Side-chain replacements in an antibody Fv directed at ribosomal protein bS6

The target is small ribosomal subunit protein bS6: MRPYEILVIVDPKPTDEEVTALLTQLGEQAKSLGLEVDKVDNWGKRRLAYDIRKQREGTYAVFEAKAEPSMVKELERQLRLNENVLRFLSTRVPVRSKKARSRKLPEPPDGDTKVLEEVV

The starting Fv, numbered sequentially along each chain, is: VH: QVQLQQSGPRLVRPSQTLSLTCAISGDSSFGVNITVSWIRQSPSRGLEWLGRTIYDSEWHDDYAVSVKSRITVNPDTSRNQFTLQLNSVTPEDTALYYCARGQSKLPGSEAPMEYWGQGTLVTVSS VL: QSALTQPASVSGSPGQSITISCTGTSSDVLDGDFVSWYQQHPDKAPKVLLYENSKRPSGVSSRFSGSKSGNTASLTISGLQAEDQADYHCSSDDSDNNVVFGGGTKLTVL

The predicted pose of the binder on its target:
């Protein structure tokens, strides 16, 4: 089991409750495939630089999980078919480089209600 | 490190097509959230963005409204370069032309114009 | 004509801090969008200093910092040096996905 950071961009929902429900559903989907989901960071709604499925906004979230590569591959296959998922990016986290800031996903844009903290 | 080298004609006649090429060296794949852009500069208008193309699984094009009917930005990933074509030029298109490239690590995000070419002064005159 | 307004010039002495403002001419320009800042020395291409309001690319000095509040963005240069004398441009997207540049600010180091 290796650590992963799985970024998803999901369809913008009208309410925080709907966004939370969607992210919870994705977390349960990951767990059903065997991923150990440790944390879900909701980065909030962001303006996209270009249209994705006719959306100019999307909600960014990061799933911190431990998984085998085959579990991540299967999750990605399912995410690709999910109509509520605009984009995704899975990054394997090196265990011995937790202090390396360059190994983290970029910080969320200014104006967000949440800032992704550096893992020390 | 990434460098951009521009080439193309420095004099173009009215009504013709301006074609400029921007060659990228020092490595980079066009297949990773890359933005390629053209910007021009003149004393009367300052910096003027002309257009961009963004790669994220597919190409997404945005062109400035002022030139949208006349412009194409074309990536050529096999040659690690991209081109500007501006049709039906007039003396108003006389400017110093820059190409720029950026790369974003985050899907859906625009990259900063981090790498710029040296500039090509293009005169449109008969 | 630019949707982004900058002061035409600012000046400062070596070692001081200066701030250059960039204001959208309507609430639709900067509010909710990212700003970028570029430095341009005479006869040179622009160089990005900041993107996404305050992020510095690799190799840009921490003396350059940025912020945005509502419809106004600010570039701050601390510890002013002679080589900071240049033109500074802000940039953002408009509602039609056009990139717009401010008119530029000439910084003079006294």
């Amino acid at each position: 089991m290796r650590p992963y950071e799985i970024l998803v961009i999901v369809d913008p929902k009208p309410t925080d409750e709907e966004v939370t429900a969607l992210l919870t559903q994705l977390g349960e989907q990951a767990k059903s495939l065997g991923l150990e989901v440790d944390k879900v960071d909701n980065w909030g709604k962001r303006r996209l630089a270009y249209d994705i499925r006719k959306q100019r906004e999307g909600t960014y979230a990061v799933f911190e999980a431990k998984a085998e590569p085959s579990m991540v591959k299967e999750l990605e296959r399912q995410l690709r078919l999910n109509e509520n998922v605009l984009r995704f990016l899975s990054t394997r986290v090196p265990v011995r480089s937790k202090k390396a800031r360059s190994r983290k996903l970029p910080e969320p844009p200014d104006g967000d209600t949440k800032v992704l903290e550096e893992v020390v | 490190q990434v460098q951009l080298q521009q080439s193309g004609p420095r004099l173009v006649r009215p009504s013709q097509t301006l074609s400029l090429t921007c060659a990228i060296s020092g490595d980079s794949s066009f297949g990773v959230n890359i933005t390629v852009s053209w910007i021009r500069q003149s004393p009367s208008r300052g910096l003027e963005w002309l257009g961009r193309t963004i790669y994220d699984s597919e190409w997404h094009d945005d062109y400035a409204v002022s030139v949208k009917s006349r412009i194409t930005v074309n990536p050529d990933t096999s040659r690690n370069q991209f081109t500007l074509q501006l049709n039906s030029v007039t003396p108003e298109d006389t400017a110093l032309y820059y190409c720029a490239r950026g790369q974003s690590k985050l899907p859906g995000s625009e990259a900063p114009m981090e790498y710029w070419g040296q500039g090509t002064l293009v005169t449109v005159s008969s | 004509q630019s949707a982004l307004t900058q002061p035409a010039s600012v000046s400062g002495s070596p070692g001081q801090s200066i701030t250059i403002s960039c204001t959208g001419t309507s609430s639709d320009v900067l509010d909710g969008d990212f700003v970028s800042w570029y430095q341009q020395h005479p006869d040179k291409a622009p160089k990005v200093l900041l993107y996404e309001n305050s992020k510095r690319p690799s190799g840009v000095s921490s003396r350059f910092s940025g912020s945005k509040s509502g419809n106004t963005a600010s570039l701050t240069i601390s510890g002013l040096q002679a080589e900071d004398q240049a033109d500074y441009h802000c940039s953002s997207d408009d509602s039609d996905n056009n990139v717009v540049f401010g008119g530029g600010t000439k910084l003079t180091v006294l």

All structures and binding outcomes described here are computed predictions rather than measurements.

The first variant carries heavy-chain S109->M in CDR-H3, where the serine only grazes target A49 and Y60. Judged against the starting sequence, the replacement is predicted to confer greatly improved binding, and this variant becomes the parent sequence. The methionine packs against target Y60, the pose shifts, and heavy-chain L106 gains contact with target P106. The longer, nonpolar side chain probably covers an aromatic surface that serine can hardly reach.

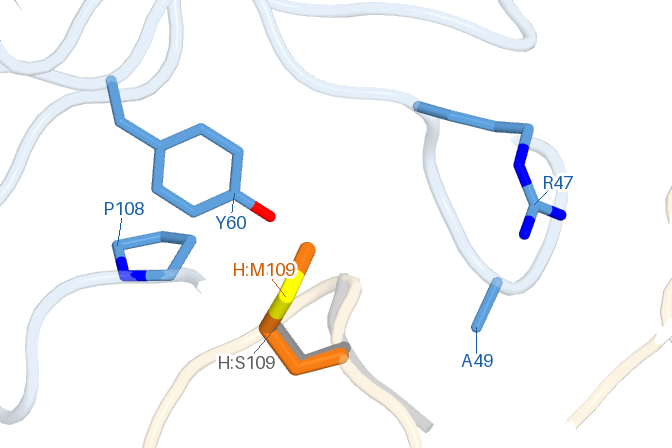
Heavy-chain S109->M, with the old side chain in gray, the new one in orange, and target R47, A49, Y60 and P108 in blue. Each close-up shows one of several predicted models, with close polar atoms joined by dashes; some don't hold up in repeat predictions, and the text doesn't count them.

Light-chain D93->L alters a CDR-L3 aspartate that has no steady target contact. The predicted outcome is a strongly destabilized complex. The leucine merely brushes target R47, while heavy-chain R52 gains a hydrogen bond to the backbone of target A49. These contacts do not explain the loss.

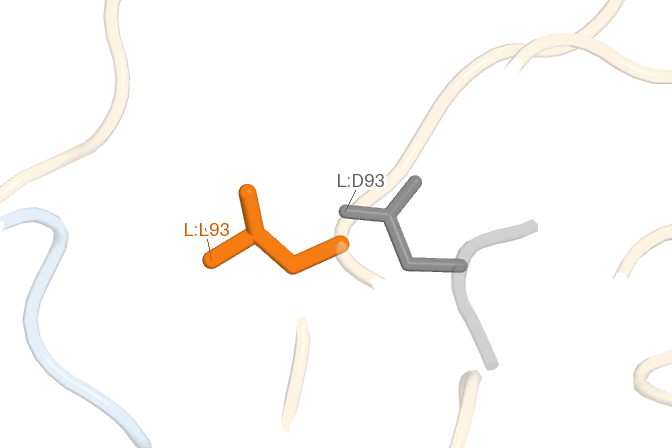
Light-chain D93->L, with no target residue near enough to be drawn.

Light-chain K55->L replaces a CDR-L2 lysine in marginal contact with target P106. In this variant, the modelled interaction is essentially preserved, and the parent sequence is retained. Leucine touches the same proline just as lightly, suggesting that neither side chain contributes much in this pose.

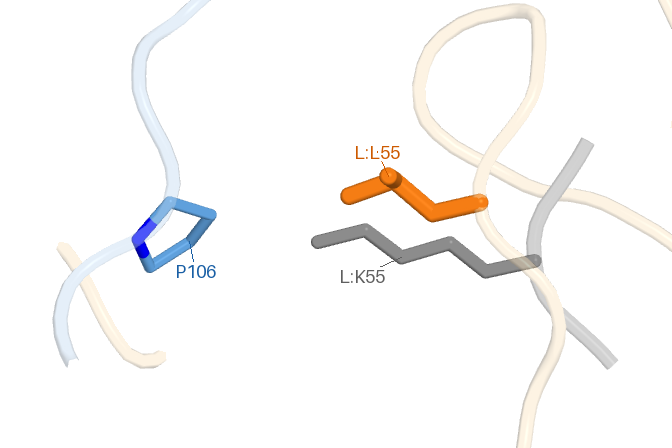
Light-chain K55->L beside target P106.

Heavy-chain M109->L exchanges the methionine that rests against target Y60. Once leucine is introduced, the Fv is expected to become a much weaker binder. No reliable pose emerges. Since both serine and leucine fare worse than methionine, the position seems to need length and flexibility as well as nonpolar character.

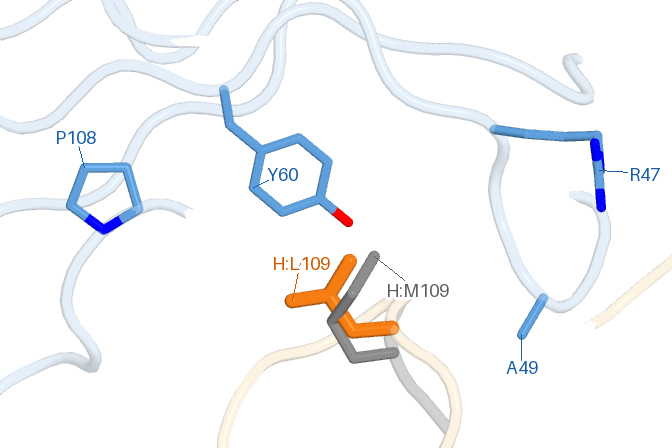
Heavy-chain M109->L with target R47, A49, Y60 and P108.

Heavy-chain P107->N removes a CDR-H3 proline that lies against target L7, I9, R87 and L89 and whose backbone hydrogen-bonds to target Y60. The variant's affinity is estimated to be far lower than that of the parent sequence. Its contacts cannot be assigned with confidence, but a polar amide plausibly suits this largely nonpolar strand surface poorly, and the loop also loses proline's rigidity.

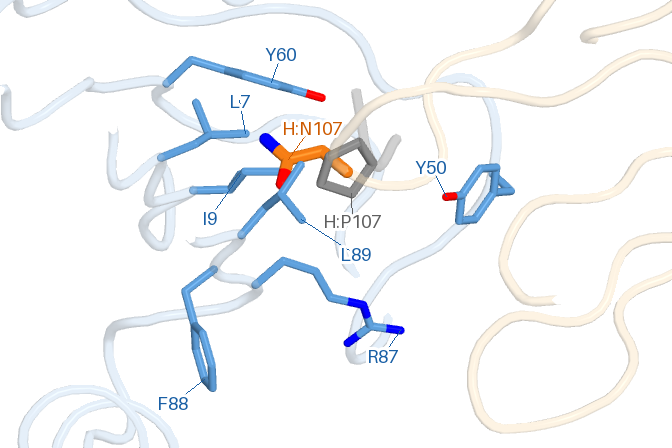
Heavy-chain P107->N, superimposed on the parent pose, with target L7, I9, Y60, R87 and L89.

Heavy-chain L106->I and M109->L together alter the leucine touching target W43, L105 and P106 and the methionine touching target Y60. Given both, the Fv is predicted to bind far worse, and its placement becomes uncertain. The replacement at heavy-chain 109 is already damaging alone, so the effect of the isoleucine cannot be separated out.

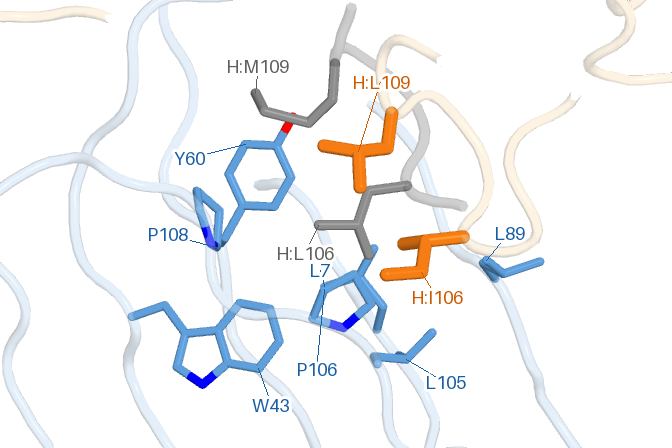
Heavy-chain L106->I and M109->L, superimposed on the parent pose, with target W43, Y60, L105 and P106.

Heavy-chain I54->V and D56->L change two CDR-H2 residues that pack against target Y50; the aspartate also hydrogen-bonds to that tyrosine and forms a salt bridge with target R87. Relative to the parent sequence, the pair confers sharply diminished predicted binding. There is no dependable pose to inspect. Leucine can make neither polar interaction and valine offers less packing surface, so either could contribute.

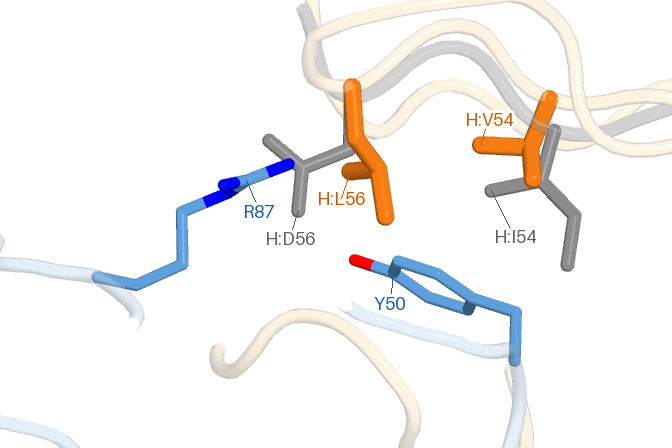
Heavy-chain I54->V and D56->L, superimposed on the parent pose, with target Y50 and R87.

Heavy-chain H60->Y is combined with heavy-chain G108->M. The histidine leans on target Y50, and the glycine backbone hydrogen-bonds to target Y50 and to the backbone of target A49. The computed outcome is a much less stable complex, without a well-defined pose. Both replacements add bulk near target Y50, so crowding is plausible, although neither can be singled out.

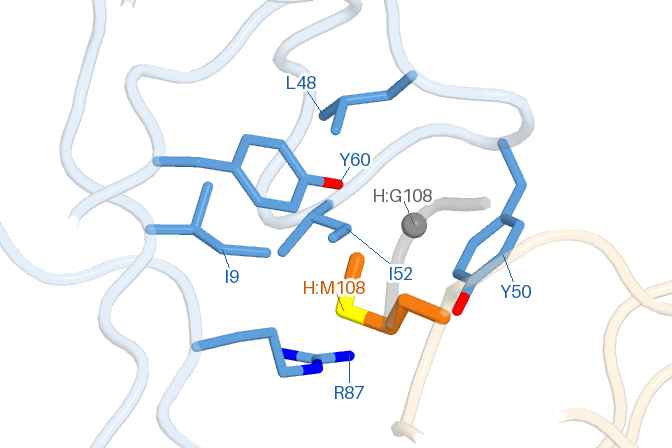
Heavy-chain G108->M, superimposed on the parent pose, with target I9, L48, Y50, I52, Y60 and R87.

Heavy-chain D56->E lengthens the acidic side chain that engages target Y50 and R87. In this variant, the predicted interaction is severely weakened, and the Fv cannot be placed reliably. Because the charge is unchanged, the site probably depends on the exact position of the carboxylate, which one extra methylene would disturb.

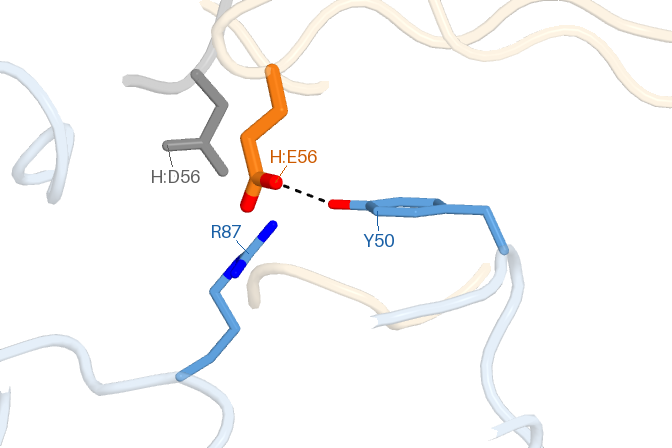
Heavy-chain D56->E with target Y50 and R87.

Heavy-chain G108->Y puts an aromatic ring on the residue whose backbone bonds to target A49 and Y50. With tyrosine introduced, the Fv is expected to be a weaker binder. The ring packs against target I9, I52 and R87, and the bond to target A49 survives, but the backbone bond to target Y50 is lost. The pose shifts, and despite some gains elsewhere, target R87 loses both its salt bridge with heavy-chain D56 and its packing with heavy-chain P107. Accommodating the ring apparently costs more than the new contacts return.

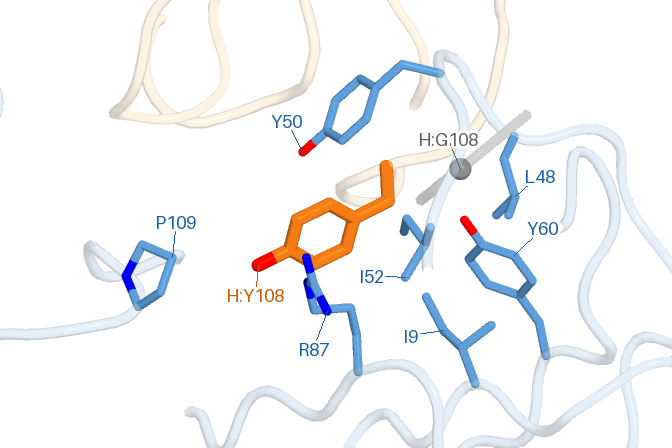
Heavy-chain G108->Y, with the parent superimposed on the variant's pose, among target I9, L48, Y50, I52 and R87.

Heavy-chain S57->N and P107->L replace a serine that skims target R87 and the proline seated on target L7, I9, R87 and L89. Affinity is estimated to fall far below that of the parent sequence, and no trustworthy pose results. Together with the asparagine variant at heavy-chain 107, this suggests that proline's shape matters beyond its hydrophobicity, though the change at heavy-chain 57 may share responsibility.

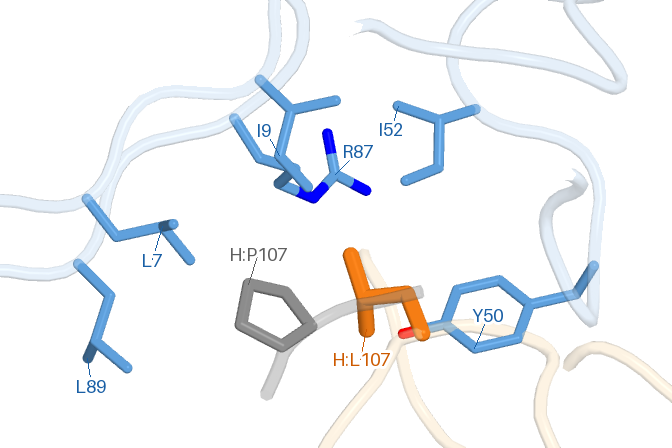
Heavy-chain P107->L, superimposed on the parent pose, with target L7, I9, R87 and L89.

Heavy-chain F30->S, in CDR-H1, is paired with light-chain D93->L; neither original residue contacts the target consistently. Given these replacements, the Fv is predicted to bind better, and both enter the parent sequence. The serine makes no steady contact, while the leucine packs against target A49. Heavy-chain V32 and N33 now reach target L89 and Y50, respectively, and heavy-chain R52 bonds to the backbone of target A49. The same leucine alone is strongly unfavorable, so its effect depends on context. Removing the phenylalanine may let CDR-H1 settle against the target, but the serine is not examined on its own.

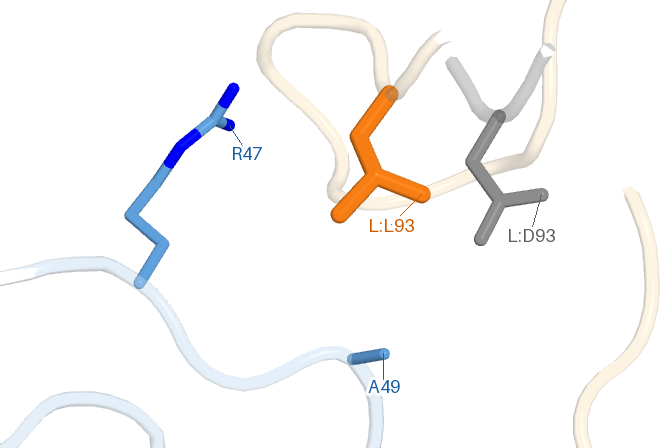
Light-chain D93->L with target R47 and A49.

Heavy-chain G108->L again replaces the glycine that bonds through its backbone to target A49 and Y50. Judged against the updated parent sequence, it confers greatly diminished predicted binding. Leucine contacts target I9, L48, Y50, I52 and R87 and keeps the bond to target A49, but loses the one to target Y50. The pose shifts, heavy-chain V32 and N33 lose their contacts, and heavy-chain R52 approaches the like-charged target R56, although heavy-chain D62 gains a salt bridge there. As with tyrosine, added bulk seems to displace the surrounding interface.

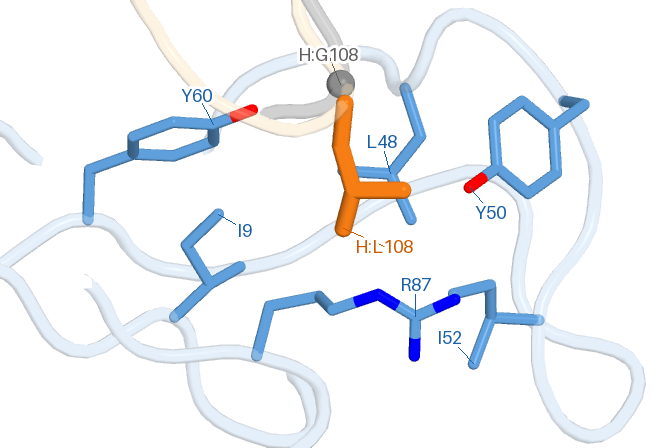
Heavy-chain G108->L with target I9, L48, Y50, I52, Y60 and R87.

Light-chain N53->V changes a CDR-L2 asparagine in glancing contact with target P109. The modelled outcome is a more stable complex, and the valine is carried forward. It has no steady target contact itself, but the pose shifts: light-chain F34 packs against target R47 and A49, and light-chain N97 bonds to the backbone of target A49. Some contacts lapse, including that of heavy-chain M109 with target R46. The benefit appears indirect, perhaps through better seating of the light chain.

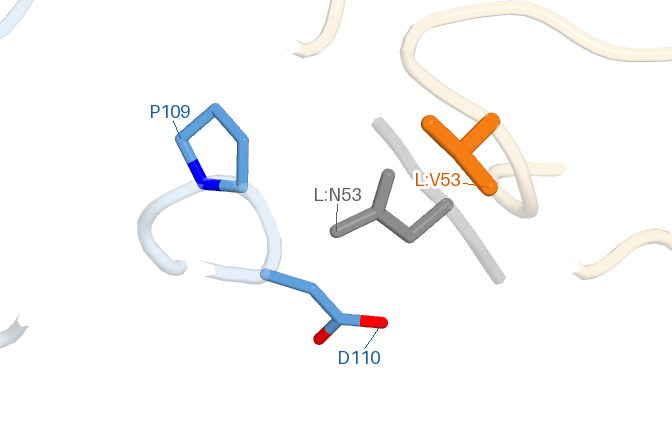
Light-chain N53->V with target P109 and D110.

Heavy-chain N33->V and light-chain D33->N alter residues that pack against target Y50 and P109, respectively. The variant's affinity is estimated to be close to that of the parent sequence, and neither replacement is kept. Valine maintains the contact with target Y50, the new asparagine lies against target D110, and heavy-chain P107 trades target I9 for L89. These exchanges seem roughly to balance.

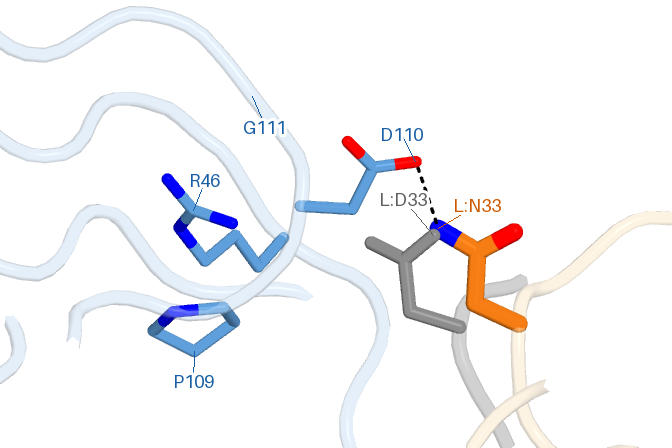
Light-chain D33->N with target R46, P109, D110 and G111.

The best design overall combines heavy-chain F30->S and S109->M with light-chain N53->V and D93->L. It is predicted to bind far better than the starting Fv, with a confidently modelled interface.

Its sequence is: VH: QVQLQQSGPRLVRPSQTLSLTCAISGDSSSGVNITVSWIRQSPSRGLEWLGRTIYDSEWHDDYAVSVKSRITVNPDTSRNQFTLQLNSVTPEDTALYYCARGQSKLPGMEAPMEYWGQGTLVTVSS VL: QSALTQPASVSGSPGQSITISCTGTSSDVLDGDFVSWYQQHPDKAPKVLLYEVSKRPSGVSSRFSGSKSGNTASLTISGLQAEDQADYHCSSLDSDNNVVFGGGTKLTVL

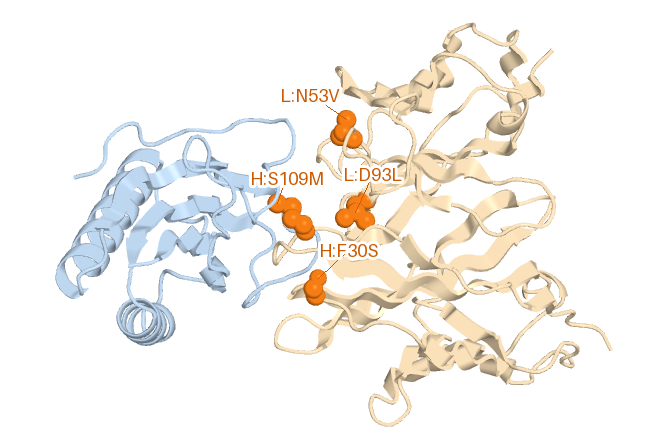
The whole final complex, with the target in pale blue, the Fv in pale orange, and side chains that differ from the start as orange spheres.

The predictions favor an interface built around CDR-H3, with heavy-chain L106 against target W43 and P106, a proline at heavy-chain 107 on target L7, I9 and R87, and a long, flexible methionine at heavy-chain 109 on target Y60. Glycine is preferred at heavy-chain 108, where the backbone bonds to target A49 and Y50. In CDR-H2, heavy-chain I54 and H60 pack against target Y50, and the short carboxylate of heavy-chain D56 links that tyrosine with target R87. Light-chain F34, L93 and N97 cover target R47 to A49, although the leucine is favored only alongside serine at heavy-chain 30. Valine at light-chain 53 appears to help indirectly.

The same predictions argue against bulk at heavy-chain 108, even when it adds contacts, and against giving up the proline at heavy-chain 107. They also disfavor the seemingly conservative heavy-chain D56->E and M109->L: at these positions the target appears to select for side-chain length and shape as well as for charge or hydrophobicity.